Fitting a helical minibinder to pyridoxamine 5'-phosphate oxidase

This site on the pyridoxamine 5'-phosphate oxidase of Mycolicibacterium mixes aromatic rings and prolines with exposed acids and bases, many on loops. A binder has to cover the nonpolar surface without stranding a charge away from water. Nothing here is measured in a lab: the structures are predicted, and each effect is judged from a computed score for the interface.

Target: MGSVSDMPMPETVLTFLRKPNPAVMATVTSDGRPVSVATWYLIEDDGLLTLCMNDDRARLKHLQNNGQVSLTVLAAEDFGTHISVQGHVVSISPDEGLADIDRLSQHFLGKDYPARDRPLVTVHVEIDRWFGWSGGRPLQY

Starting binder: SSSDSSSSFFNFMIMMLKPLVAQYADKLPDDSSDAKVIKELLKELEEEAKKGNIPKAAALMLLLMDMLSDD

Modelled complex:
């Protein structure tokens, strides 16, 4: 009964992750430095995490070298609720026709992604562990 | 959580973002689609923050900040 929980994630955790909340993504440089950035994300029906980014981002280069990733999702209206997931990259591919970022944009903004001229990359992550906190206490498994 | 505190935070962040958006838009060609998109996103962010739609305001802010990034 440790502070970091193994899979599967409970339905309450999945319900939280399906909301369009802001997230912070952490990646690791080739020399082991952690780097974090605020980002959108999508949790898929099969439990994979989907991330999209321009193909020129430093965080993409980090993931190409070290596929370990952490994502912390915070409730936009309630700072006391947040869930962190740790996982590893299982695929990196071009976002053909901007189809994947459009799904994220529909989820977060209610419309297709507005910047149509930028080449994007889709990253899928398999989640290995999770941890959550709500109301000043750990989320119970 | 307090909606007044969240609304004040977004209003402050929007006030700080306005000159940054103008500055970065000045660096882009006048016919740049990104310059038009960034300006429209800031306007939309202001509208959603005024309505108190915090989740959408946060989503717009993250996108706007990503588009202003040079890395």
């Amino acid at each position: 009964m440790g502070s970091v929980s193994d899979m599967p994630m409970p339905e309450t955790v999945l319900t939280f992750l399906r909301k369009p909340n802001p997230a912070v993504m952490a990646t690791v440089t080739s020399d082991g430095r952690p780097v974090s950035v605020a980002t959108w994300y999508l949790i898929e029906d099969d439990g994979l995490l989907t991330l999209c980014m321009n193909d020129d981002r430093a965080r993409l280069k980090h993931l190409q070298n070290n596929g370990q990733v952490s994502l912390t999702v915070l409730a936009a209206e309630d700072f006391g609720t947040h869930i962190s997931v740790q996982g590893h990259v299982v695929s990196i591919s071009p976002d053909e026709g901007l189809a994947d970022i459009d799904r994220l944009s529909q989820h977060f903004l209610g419309k297709d992604y507005p910047a149509r001229d930028r080449p994007l990359v889709t990253v899928h992550v398999e989640i290995d562990r999770w941890f959550g906190w709500s109301g000043g206490r750990p989320l119970q498994y | 959580s307090s909606s007044d505190s969240s609304s004040s935070f977004f209003n402050f962040m929007i006030m700080m973002l306005k000159p940054l958006v103008a500055q970065y838009a000045d660096k882009l060609p006048d016919d740049s689609s990104d310059a038009k998109v960034i300006k429209e996103l800031l306007k939309e962010l202001e509208e959603e923050a005024k309505k108190g739609n915090i989740p959408k305001a946060a989503a717009l802010m993250l996108l706007l900040m990503d588009m202003l990034s040079d890395d």

The binder's third helix initially lies across the target's P22, W40, F108 and L109, while its second runs past the target's loop from K111 to R118. Mutations always refer to the binder, and each candidate is built on and compared with the current lead, at first the starting design.

With E44->L, L60->Q, S69->Q and D71->S, the first candidate is far inferior by the score. No reliable pose emerges, so only the old contacts can guide us. In helix 2, leucine cannot keep the salt bridge to the target's K111, and in helix 3, glutamine puts a polar amide where leucine met the target's L109. Either could matter more than the two peripheral tail changes.

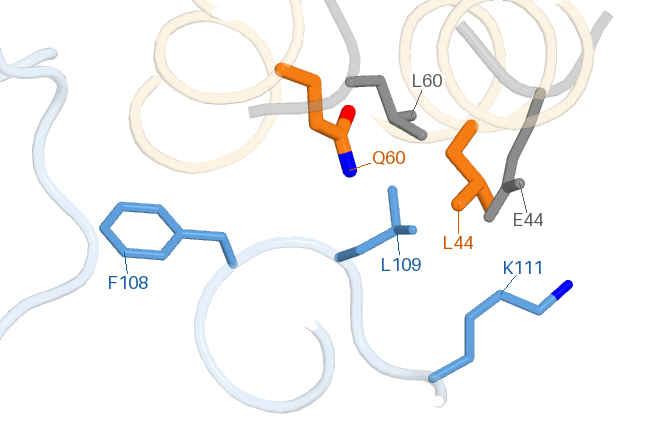
L60->Q and E44->L near the target's F108, L109 and K111, with old side chains gray, new ones orange and target residues blue. Here and below, any dashes link polar atoms that lie close in one sampled model; some don't hold up in repeat predictions, and the text doesn't count them.

The combination D34->E, L63->V and D66->E is a poorer predicted binder. Both lengthened acids keep their salt bridges to target arginines. The shorter V63 in helix 3 still meets the target's W40 but no longer reaches Y113 or P114, and binder A59 loses its backbone hydrogen bond to W40. Lost reach at 63 is a plausible cause.

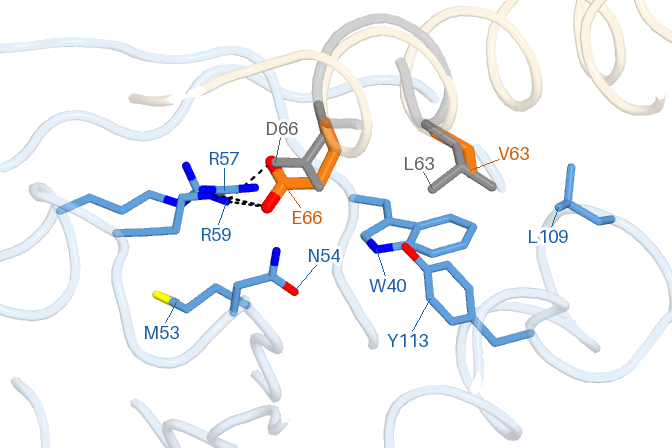
D66->E and L63->V with the target's W40, R57, R59 and Y113.

On making S2->P, V37->I and L62->I, the modelled interface improves. I37 in helix 2 extends its packing from the target's P114 to A115, and I62 in helix 3 keeps leucine's partners, P22, A38, T39 and W40. P2 has no stable contact. The added nonpolar coverage may outweigh the contacts that binder S33 and M67 give up. This becomes the current lead.

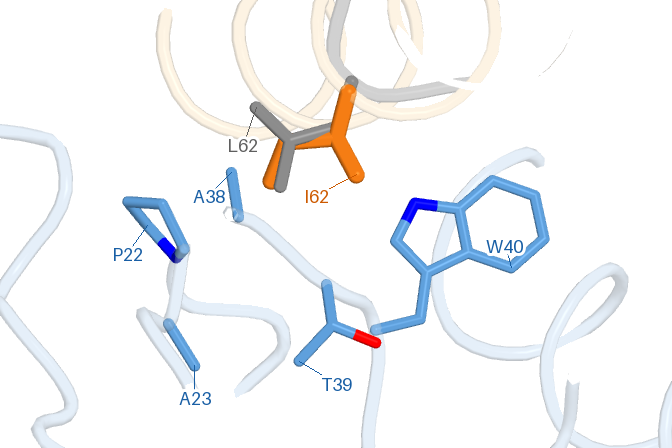
L62->I against the target's P22, A38, T39 and W40.

Next come S33->Y, I37->E and A59->D, which are expected to reduce affinity sharply. The complex cannot be placed with confidence. Binder S33 was marginal, but I37 lay against the target's P114 and A115, and A59 against F108. Carboxylates in those nonpolar spots would probably shed water with little in return.

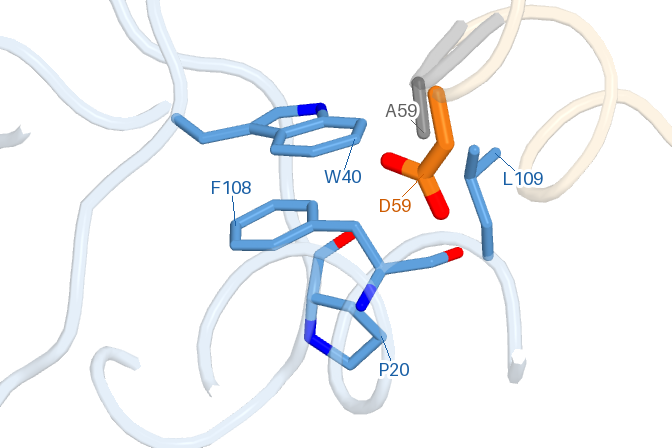
A59->D near the target's W40, F108 and L109.

S33->E, A59->G, L60->F and L63->P together give a much poorer predicted binder. E33 stays peripheral and F60 still meets the target's L109. However, G59 has no methyl to lay against the target's F108, and P63 loses Y113 and P114. Glycine and proline also tend to destabilize helices, which may compound the lost packing.

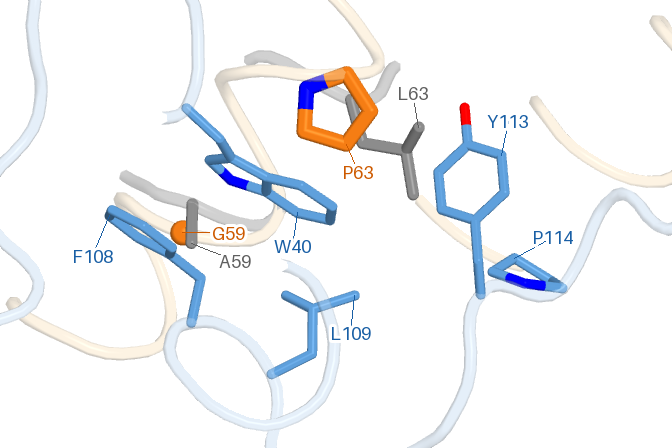
L63->P and A59->G with the target's W40, F108, Y113 and P114.

With S6->F, E44->A, A58->N and D71->E, the modelled interface deteriorates. F6 in helix 1 gains packing on the target's E77, N58 in helix 3 hydrogen-bonds to the target's A76 backbone, and E71 stays marginal. Those gains apparently do not repay the loss of E44's salt bridge to the target's K111, binder K56's hydrogen bond and some of binder I54's packing.

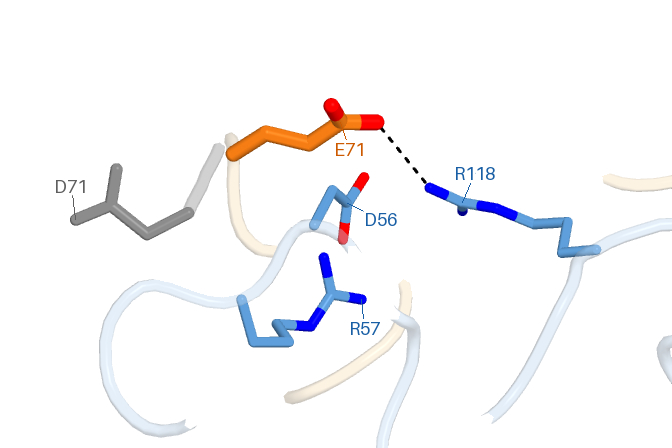
D71->E beside the target's D56, R57 and R118.

The pair L60->V and M67->E is markedly inferior by the score. Late in helix 3, E67 gains a hydrogen bond to the target's Y113 and a salt bridge to R118. But V60 only grazes the target's L109, and binder I54 and P55 come off A76. New polar contacts seem a poor exchange for this packing.

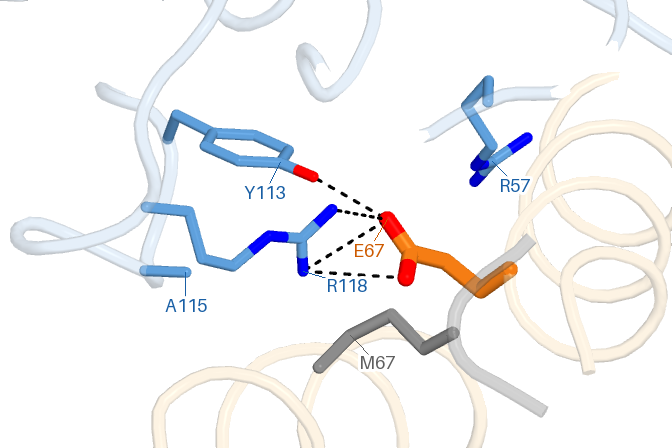
M67->E with the target's Y113, A115 and R118.

F10->I, A57->S, M61->I and D71->N are expected to enhance affinity. Their own contacts do not explain why: the first three have no lasting target partner, and N71 only brushes the surface. Elsewhere, binder P2 now packs on the target's D78, S3 makes a backbone hydrogen bond with E77, and L41 meets P114, perhaps because the helices settle differently. All four mutations enter the current lead.

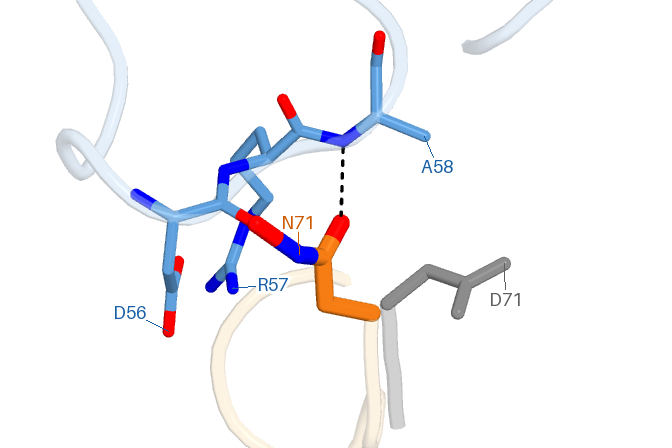
D71->N next to the target's D56, R57 and A58.

After P2->K and P55->A, the score is essentially unchanged. K2 adds a salt bridge to the target's D78, while A55, early in helix 3, gives up most of proline's contact with A76. The two may cancel, or neither may matter much. The current lead stands.

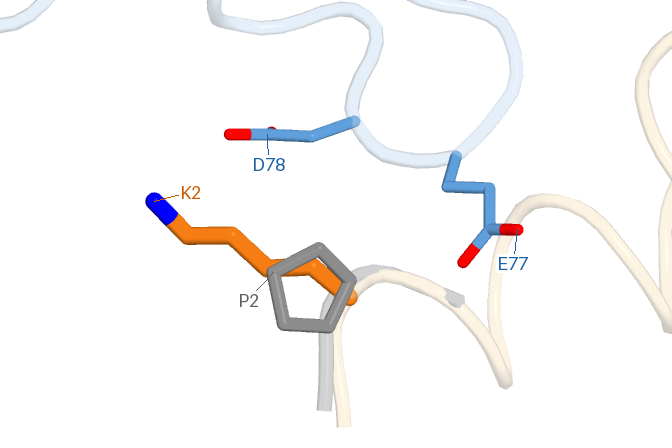
P2->K beside the target's E77 and D78.

The candidate carrying S3->K and A58->L is superior by the score. K3 keeps the backbone hydrogen bond to the target's E77 and adds packing and a salt bridge there. Binder A58 reached only the target's P22, whereas leucine spans P22, A76 and F79, apparently filling spare nonpolar space. Either or both could be responsible, and both are carried forward.

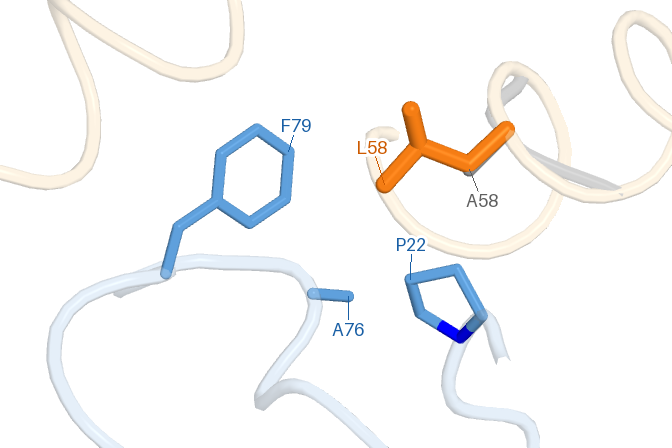
A58->L among the target's P22, A76 and F79.

D34->E with L60->K makes a poorer predicted binder. This time E34, in helix 2, loses the salt bridge to the target's R118. K60 scarcely reaches the target's L109, and binder K56 also loses its hold on that residue. A charge at 60 may loosen this whole hydrophobic edge.

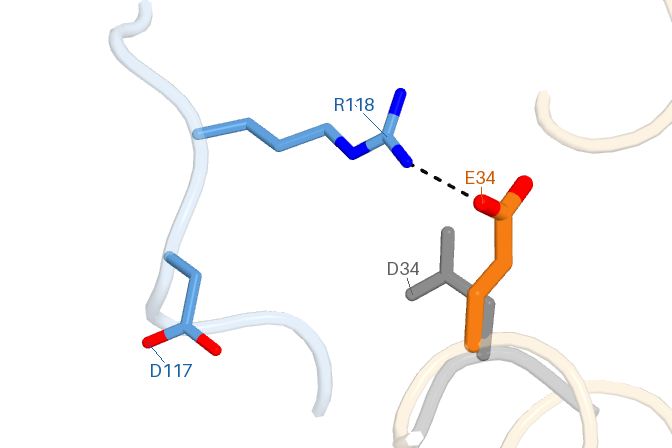
D34->E with the target's D117 and R118.

Under S6->I, L58->D, I62->V and D66->L, the modelled interface deteriorates severely. The binder shifts, and its N-terminus leaves the target's E77 and D78. I6 loses serine's hydrogen bond to the target's A76 backbone, D58 loses P22 and F79, and V62 no longer covers A38 and T39. L66 picks up A38 but forfeits the salt bridges to the target's R57 and R59. With so many losses, blame cannot be apportioned.

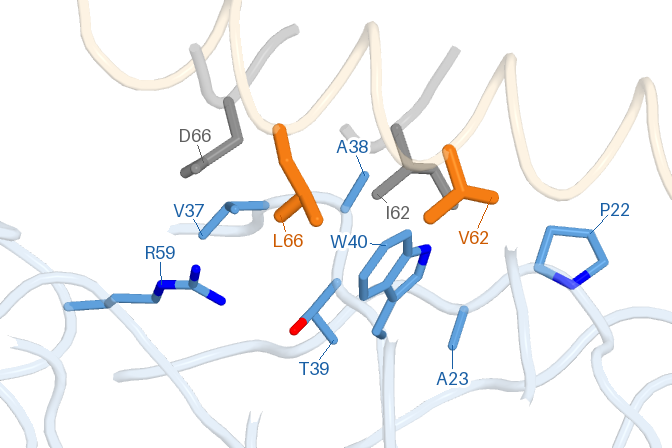
I62->V and D66->L with the target's P22, A38, T39, W40 and R59.

I37->D and L58->E are expected to reduce affinity greatly. D37 largely withdraws from the target's P114 and A115, and E58 keeps A76 and F79 but loses P22. The binder's tail gains hydrogen bonds, yet acids again look ill suited to these nonpolar patches.

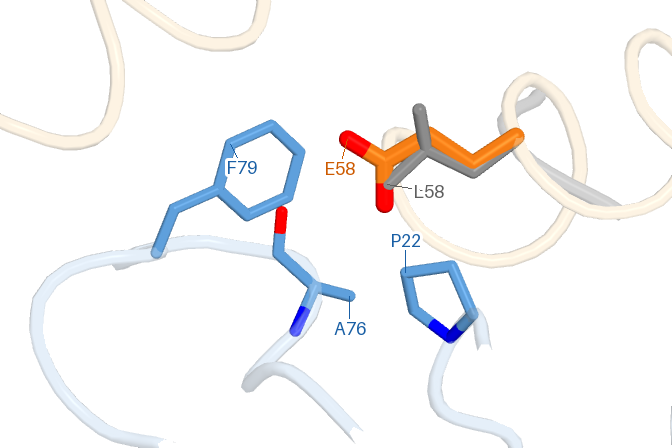
L58->E near the target's P22, A76 and F79.

D34->K plus I54->L leaves predicted affinity about level. L54, at the start of helix 3, packs on the target's A76 and E77 as isoleucine did. K34 replaces a salt bridge with a like charge near the target's R118, but binder D70 now pairs with R118 and R57, which may compensate. Neither mutation is kept.

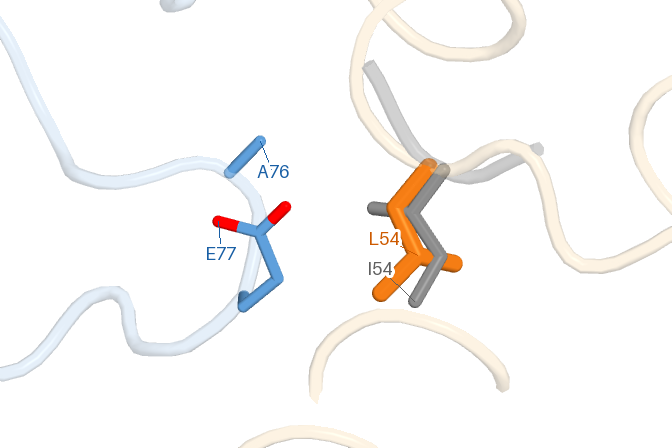
I54->L against the target's A76 and E77.

With F9->W and I54->V, the design is inferior by the score. V54 retains both target partners, while W9 in helix 1 loses phenylalanine's contact with the target's F79, and binder P2 and K3 lose contacts with D78 and E77. The bulkier ring may displace helix 1, though the smaller valine could contribute.

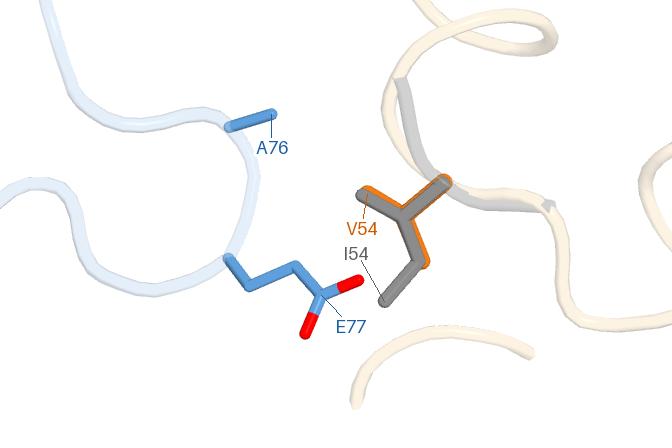
I54->V against the target's A76 and E77.

For L41->H, I54->L, A59->S and I62->M, the modelled interface deteriorates. H41 in helix 2 hydrogen-bonds to the target's K111, and S59 to the F108 backbone. However, L54 loses the target's A76, M62 loses T39, and binder K3 loses its salt bridge. The new hydrogen bonds may not repay the looser fit and the burial of polar groups.

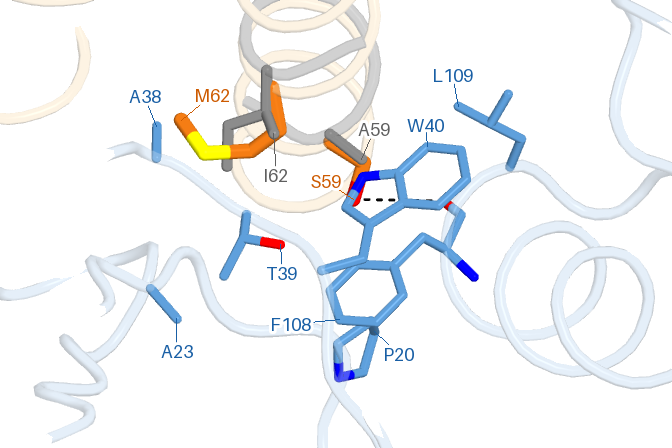
I62->M and A59->S with the target's A38, T39, W40 and F108.

The best design is therefore the one completed by S3->K and A58->L, which also carries S2->P, F10->I, V37->I, A57->S, M61->I, L62->I and D71->N. It is a far better predicted binder than the start, with a confidently modelled interface.

Final binder: SPKDSSSSFINFMIMMLKPLVAQYADKLPDDSSDAKIIKELLKELEEEAKKGNIPKSLALIILLMDMLSDN

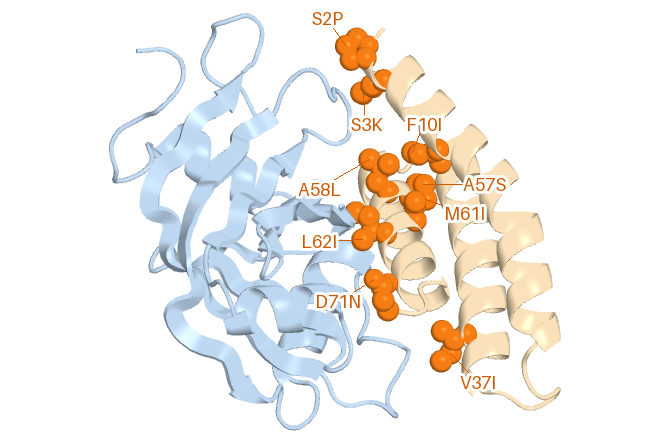
The whole final complex, with the target pale blue, the binder pale orange and side chains that differ from the start as orange spheres.

Since mutations always came in groups, the preferences at single positions are inferences. The predictions favor a nonpolar face on binder helix 3: leucine at 58 against the target's P22, A76 and F79, a small alanine at 59 against F108, leucine at 60 against L109, isoleucine at 62 across P22 and A38 to W40, and leucine at 63 reaching W40, Y113 and P114. Binder I37 and L41 extend that surface along the target's proline-bearing loop at P114, and F9 adds a ring against F79.

Around this face, the predictions favor complementary charges: binder K3 with the target's E77, E44 with K111, and D66 with R57 and R59. Binder positions 2 and 34 look more tolerant, and 54 can accept leucine. They disfavor acids at binder 37, 58 and 59, polar residues at 60, shorter side chains at 60, 62 and 63, and helix breakers in the contact face. Extra hydrogen bonds do not appear to make up for lost nonpolar packing.